Target: AraC-like DNA-binding protein, from Solirubrobacter.
Target sequence: MPSSHRSSTVTARREIWHAATSYIELHLATSLNVDEVARAAITSRRQLQRVFAAEGETTVREYITVARMRRATSLVLESDDPLARIAPAVGYGHVSAFIKAFRLHHGTTPIELRRRHRDVAGAPRAVARDWVGARAGDGAGDDLRGAV
Starting binder sequence: MEEVVSLEELEELIKVIEEEMKKIPEDLANIFRPWLKLGKRQYEKIKNGDDDDDEERRRRRRNRESRWLYNQLKEILNIVLAAIKRLQ
Every structure and every binding effect discussed here is computed, and none has been measured in a laboratory.

W35→M/R64→K is made on the starting design, which serves as the first reference, meaning the best design so far. The change is predicted to hurt binding badly, so the reference stays. W35 sits in the binder's helix 2 and lies against the target's R70 and T73; R64, in helix 3, has no steady partner on the target. The prediction finds no trustworthy placement for the variant, so its new contacts can't be read. Losing the broad aromatic ring of W35 may contribute, but the two replacements are not separated.

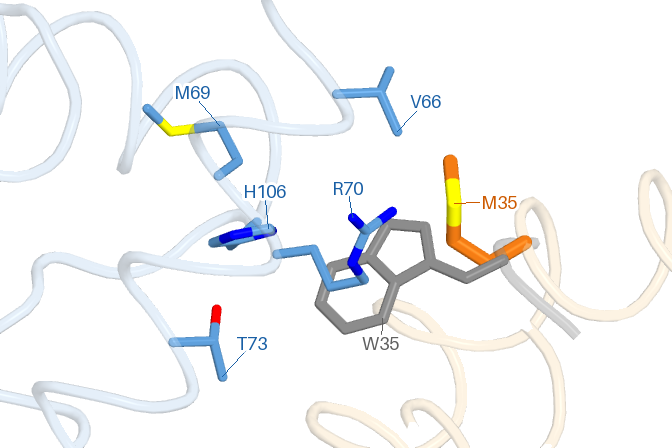
Close-up of W35→M, with the old side chain in gray, the new one in orange and the target's V66, M69, R70, T73 and H106 in blue. Only one of the repeated predictions is pictured each time, with dashes for its possible hydrogen bonds; the description keeps to bonds found in a majority of the models.

I31→K changes a helix 2 residue of the binder. The variant's affinity for the target is estimated to be far lower than that of the reference, which is kept. I31 is a greasy side chain resting on the target's H106. With lysine there, the predicted complex has no dependable arrangement, so no replacement contact can be described. The likely problem is a charged, strongly water-loving group where a greasy one was in use.

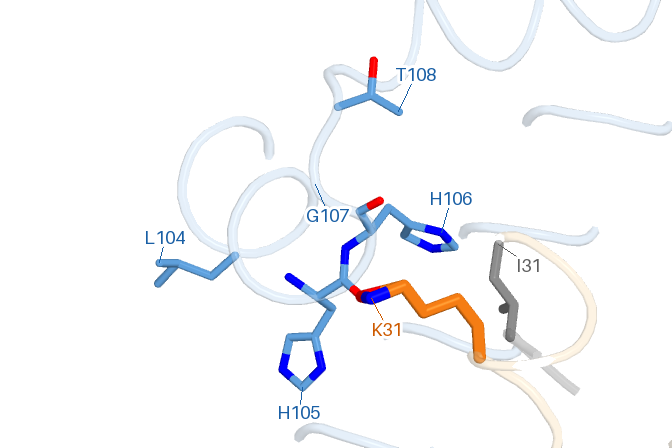
Close-up of I31→K, with the target's L104, H105, H106, G107 and T108.

R86→Y falls near the end of the binder's helix 3. This binder is likely much looser than the reference, by prediction, and the reference is unchanged. R86 forms a salt bridge with the target's D80, hydrogen-bonds to the backbone of the target's L77 and S79, and packs against L77 and H117, although the target's R114 is a like charge nearby. Y86 keeps only the packing on H117. Elsewhere the binder's L38 reaches the target's Y63, while L87 lets go of H117. A plausible reason for the drop is the loss of the positive charge, which tyrosine can't supply.

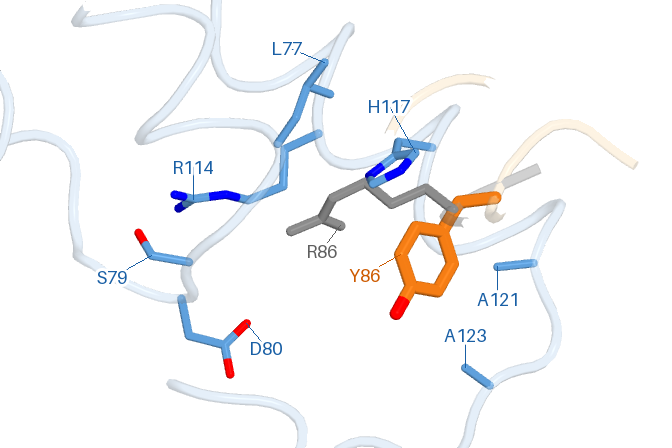
Close-up of R86→Y, with the target's L77, S79, D80, R114, H117, A121 and A123.

W68→F swaps one aromatic residue for a smaller one in the binder's helix 3. Computed for W68→F: tighter binding to the target. The variant becomes the reference. W68 packs on the target's H18 and T21; F68 keeps both and adds S22. The binder also shifts as a whole: L38 now touches the target's Y63, and Q72 trades a hydrogen bond to R70 for one to Y63. The inference is that this patch suits an aromatic ring but doesn't need one as large as tryptophan's.

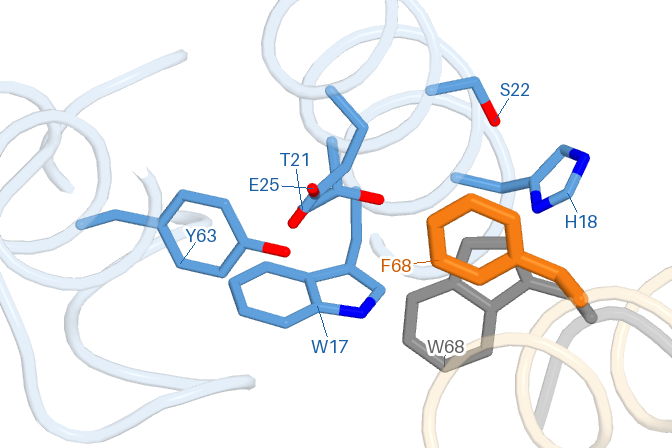
Close-up of W68→F, with the target's W17, H18, T21, S22, E25 and Y63.

D50→T lies in the loop between the binder's helices 2 and 3. The change is predicted to help binding, and it is carried forward with F68. D50 hydrogen-bonds to the target's T11, whereas T50 shows no lasting contact in this prediction. The contacts therefore don't explain the gain; if anything, they point the other way.

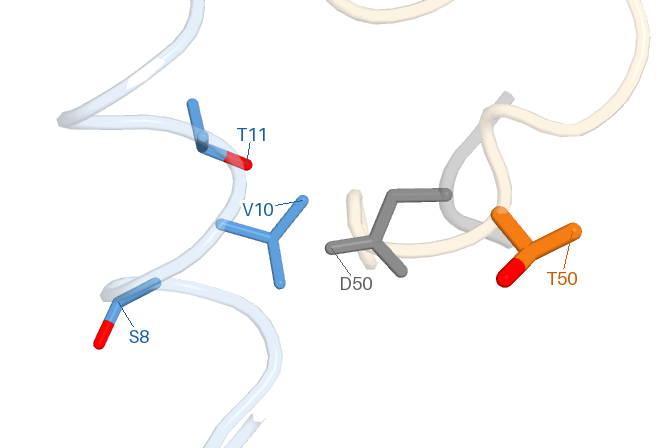
Close-up of D50→T, with the target's S8, V10 and T11.

P34→F/L38→M places two replacements in the binder's helix 2. The variant's affinity is estimated to be lower than that of the reference, which stays in place. P34 has no steady partner, and F34 finds the target's V66. L38 packs on the target's W17, G56 and Y63; M38 keeps the first two and loses Y63. Nearby, the binder's R41 moves its hydrogen bonds from the backbone of A54 and E55 to that of G56. The new phenylalanine contact is evidently not enough to compensate, but which replacement does the harm can't be told from this pair.

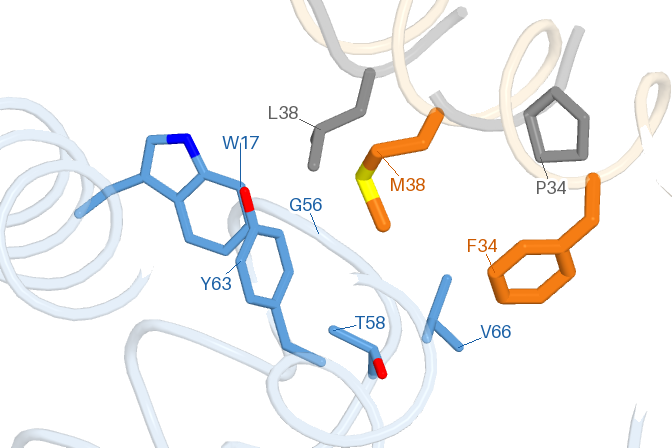
Close-up of L38→M and P34→F, with the target's W17, G56, T58, Y63 and V66.

I31→V returns to the helix 2 position facing the target's H106. By prediction, this binder is likely much looser than the reference, and it is dropped. V31 still packs on H106 and even adds T73, so the local contacts alone would not suggest so large a loss. The pose shifts, though: the binder's P25 leaves the target's R116, R61 leaves T11, and R41 loses a hydrogen bond to the backbone of E55. Valine is greasy but smaller than isoleucine, so it may fill the site less well.

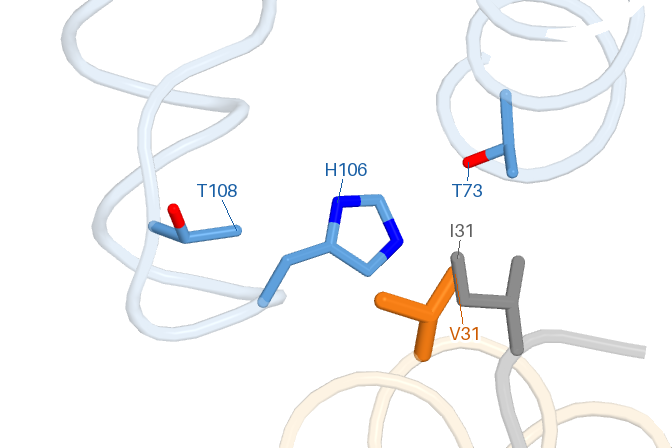
Close-up of I31→V, with the target's T73, H106 and T108.

L87→Q concerns the second-to-last residue of the binder, at the end of helix 3. Computed for L87→Q: weaker binding to the target. The reference remains. L87 packs on the target's H117, and Q87 makes only marginal contact with it. The binder's L77 picks up the target's W131, while R86 gains a hydrogen bond to the backbone of H117 but loses its packing on the target's L77. Putting a polar group in place of a greasy one is the likely cost.

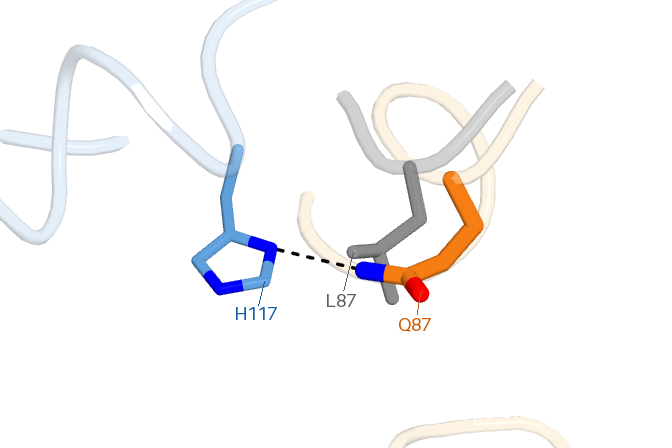
Close-up of L87→Q, with the old binder laid onto the new pose and the target's H117 drawn.

P25→I/I31→S pairs a loop residue with the helix 2 position already met twice. The change is predicted to hurt binding severely, and the reference is retained. P25 packs on the target's R116 and I31 on H106. No reliable placement emerges for the variant, so its contacts are unknown. Serine is both smaller and more polar than isoleucine, which may matter here, but P25→I could also contribute.

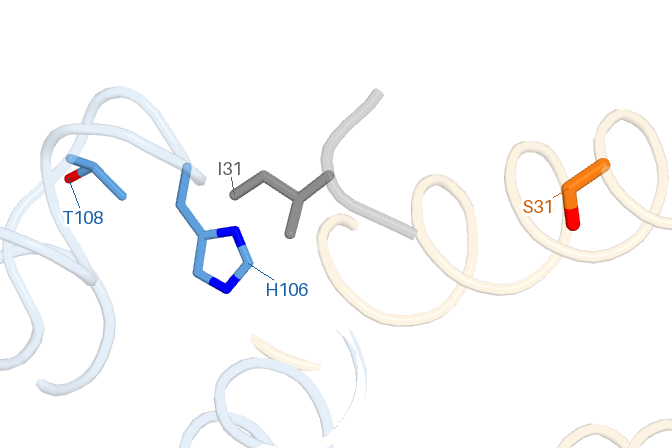
Close-up of I31→S, with the variant laid onto the earlier design's pose and the target's H106 and T108 drawn.

L38→M/D52→E combines a helix 2 residue with one in the acidic loop. The variant's affinity is estimated to be higher than that of the reference, so it takes over that role, with F68 and T50 still in place. M38 keeps the target's W17 and G56 but gives up Y63. Residue 52 makes only fleeting contact with the target's T11 before and after, and keeps its negative charge. R41 also loses hydrogen bonds to the backbone of A54 and E55. These contacts don't account for the improvement, and the credit can't be divided between the two replacements.

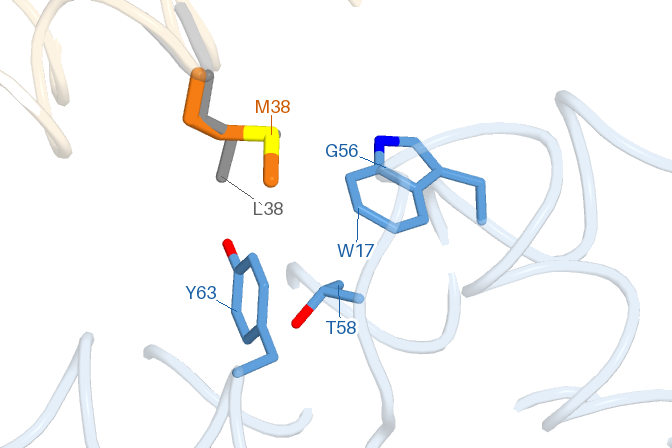
Close-up of L38→M, with the target's W17, G56, T58 and Y63.

D27→E/L28→E alters neighboring residues at the start of the binder's helix 2. The binder is likely looser than the reference, by prediction, and is not adopted. D27 has a salt bridge with the target's R116, and L28 packs on R116 and H117. In the shifted pose neither glutamate holds a steady contact. The binder's R86 now crowds R116, a like charge, and loses its contacts with the target's L77. The lost salt bridge and greasy packing fit the weaker prediction, though the shares of the two replacements stay unknown.

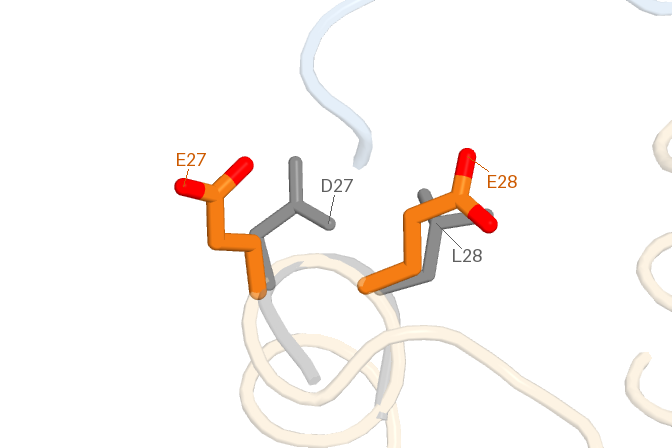
Close-up of L28→E and D27→E, with the old binder laid onto the new pose and no target residue close enough to be drawn.

K45→Y sits in the binder's helix 2, facing the target's R14 and E55. Computed for K45→Y: far weaker binding to the target. The reference holds. K45 packs on both residues and forms a salt bridge with E55. Y45 keeps the packing and gains a hydrogen bond to the backbone of A54, but it has no positive charge to offer E55. That missing charge is the simplest inference for the loss. The binder's F68 and R64 also lose their packing on the target's H18.

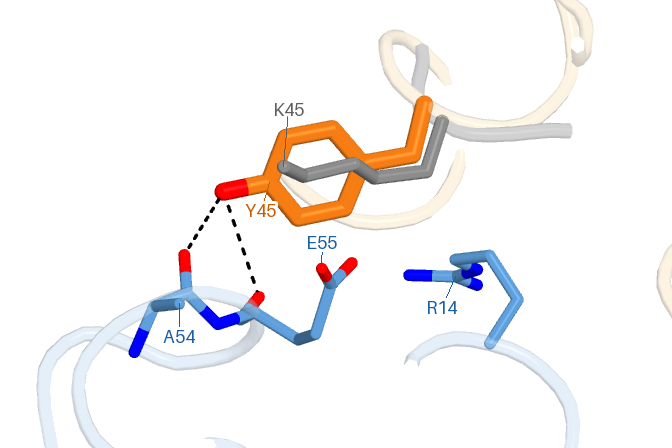
Close-up of K45→Y, with the target's R14, A54 and E55.

D53→A removes a charge from the loop between helices 2 and 3. The change is predicted to be neutral for binding, and the reference is kept. Neither D53 nor A53 has a steady contact with the target, which fits a position that carries little of the interface.

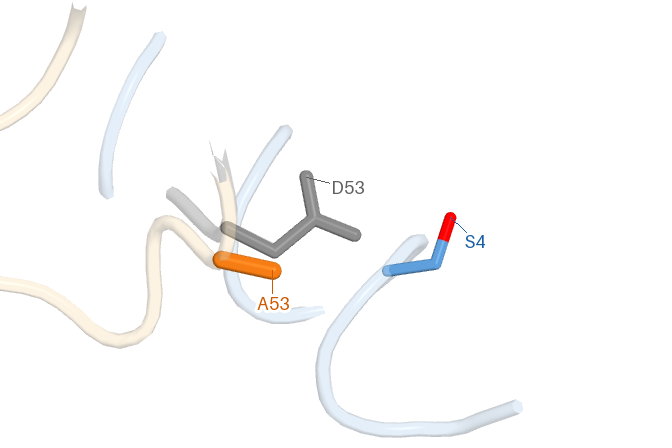
Close-up of D53→A, with the target's S4.

I79→T changes a helix 3 residue of the binder from greasy to partly polar. The variant's affinity is estimated to be close to that of the reference, which does not change. I79 packs on the target's S74. T79 packs on S74 and T73 and hydrogen-bonds to E78 through both its side chain and its backbone. These polar contacts may offset the lost greasy surface.

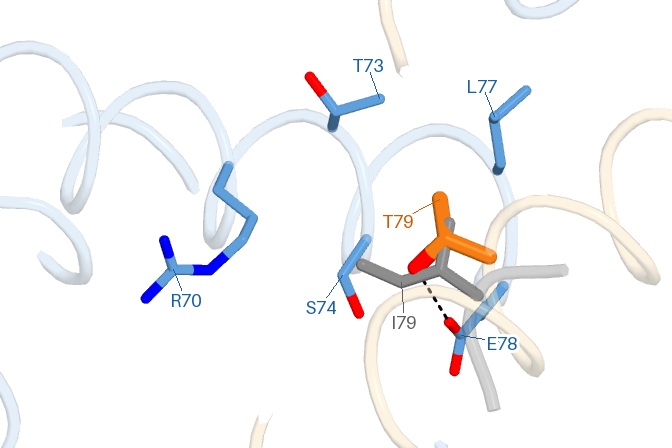
Close-up of I79→T, with the target's R70, T73, S74, L77 and E78.

R64→L/A83→V places two greasier residues in the binder's helix 3. This binder is likely much looser than the reference, by prediction, and goes no further. In the current reference, R64 forms a salt bridge with the target's E15 and both hydrogen-bonds to and packs on H18; L64 keeps only a trace of contact with H18. V83 gains packing on the target's H117. Losing the positive charge beside E15 is a reasonable explanation, but A83→V is not tested separately.

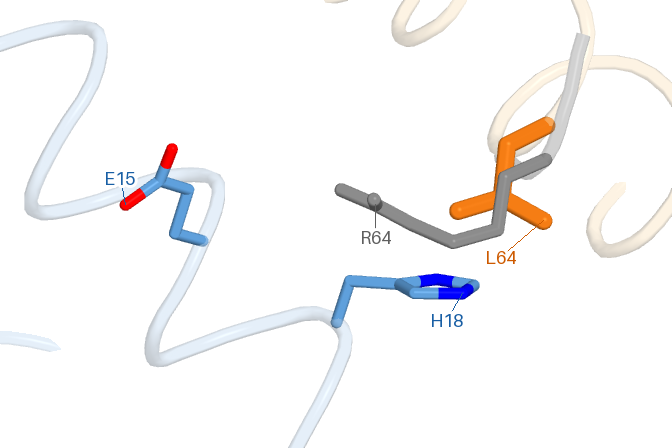
Close-up of R64→L, with the target's E15 and H18.

D53→K/R86→K joins a loop residue to the helix 3 arginine seen earlier. Computed for D53→K/R86→K: essentially unaltered binding to the target. The reference stands. Residue 53 again has no steady partner. K86 gives up the salt bridge with D80 and the contacts with the target's L77, S79 and H117, leaving a hydrogen bond to the backbone of R114. So much lost contact with so little predicted effect is a useful caution. Keeping a positive charge at 86 may matter more than keeping each arginine contact.

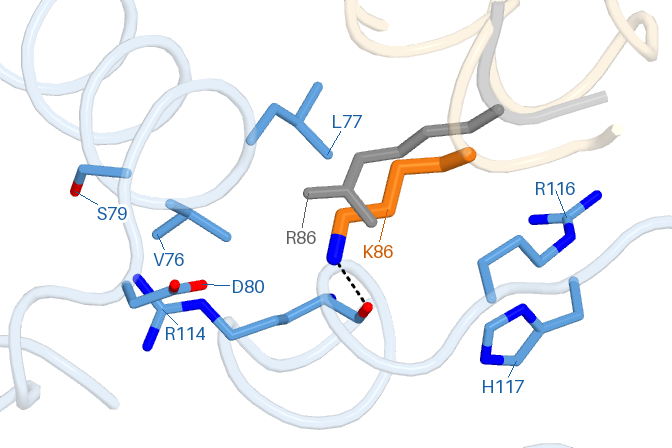
Close-up of R86→K, with the target's V76, L77, S79, D80, R114, R116 and H117.

I31→T/I79→K touches one residue in helix 2 and one in helix 3. The change is predicted to hurt binding greatly, and the reference is unchanged. I31 packs on the target's H106 and I79 on S74. The variant has no dependable predicted placement, so its contacts can't be compared. Threonine is smaller and more polar than isoleucine, a possible problem at 31, but the lysine at 79 may share the blame.

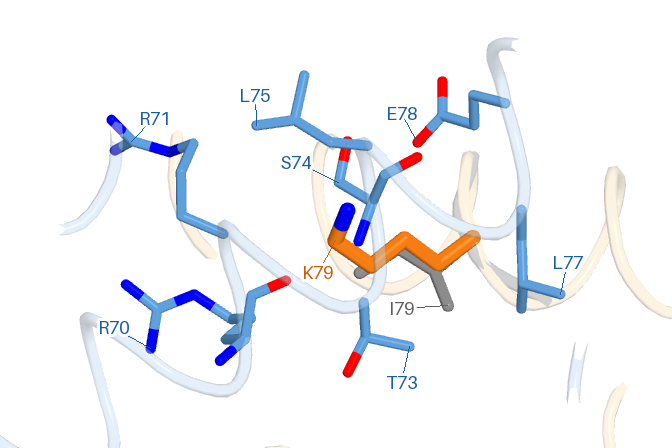
Close-up of I79→K, with the variant laid onto the earlier design's pose and the target's R70, R71, T73, S74, L75, L77 and E78 drawn.

L87→I exchanges one greasy residue for another at the end of the binder's helix 3. The variant's affinity is estimated to be about equal to that of the reference, which is kept. The pose shifts, and the packing on the target's H117 gives way to a slight touch on R116. The binder's E65 gains packing on the target's R14. Isoleucine's similar greasy character may be why little changes.

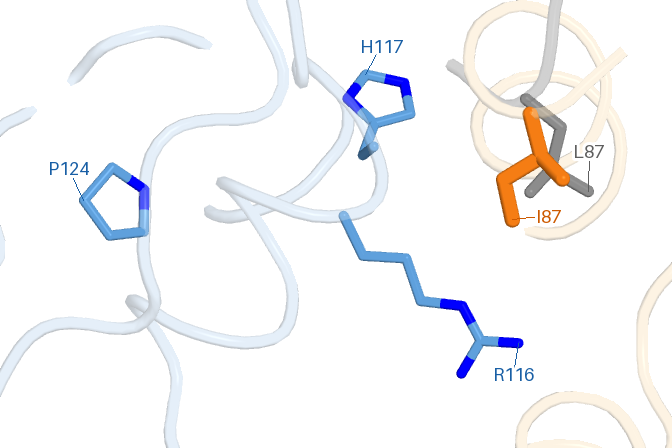
Close-up of L87→I, with the target's R116, H117 and P124.

The overall best is therefore the reference set by L38→M/D52→E, which also carries W68→F and D50→T. It is predicted to bind far better than the starting design. In its final model, T50 does touch the target, packing on V10 and hydrogen-bonding to T11.
Final binder sequence: MEEVVSLEELEELIKVIEEEMKKIPEDLANIFRPWLKMGKRQYEKIKNGTDEDDEERRRRRRNRESRFLYNQLKEILNIVLAAIKRLQ

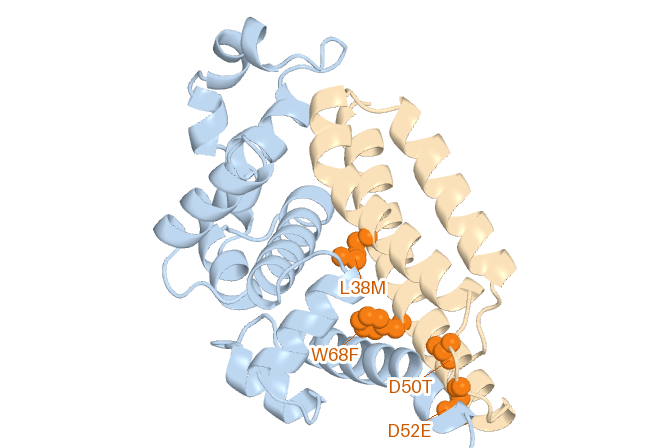
The whole final complex, with the target in pale blue, the binder in pale orange and the side chains that differ from the start as orange spheres.

What does this target want from a binder? In helix 2, the predictions favor isoleucine at 31, against the target's H106. Valine and lysine each do much worse there alone, and serine and threonine do so in pairs. Position 45 favors a positive charge facing E55. Aspartate at 27 and leucine at 28 appear to suit R116 and H117, though they are tested only together, and the case for tryptophan at 35 is similarly tentative.

In helix 3, position 68 favors phenylalanine over tryptophan beside H18 and T21. Position 86 favors a positive charge: tyrosine fails, while lysine, tested with a change at 53, holds level. Position 64 probably wants arginine near E15, and 87 wants a greasy side chain, either leucine or isoleucine. Position 79 tolerates threonine. E65 and E75 pair with the target's arginines R14, R70 and R71 in the final model, but neither is ever varied.

In the loop, threonine at 50 is favored for reasons the contacts leave open, while 53 seems free to vary. Methionine at 38 and glutamate at 52 help as a pair, with no way to rank them. The changes to avoid are a charge or a smaller side chain at 31, loss of the positive charge at 45 or 86, and a polar group at 87. A new contact is no guarantee of a gain, as F34 and V31 both show.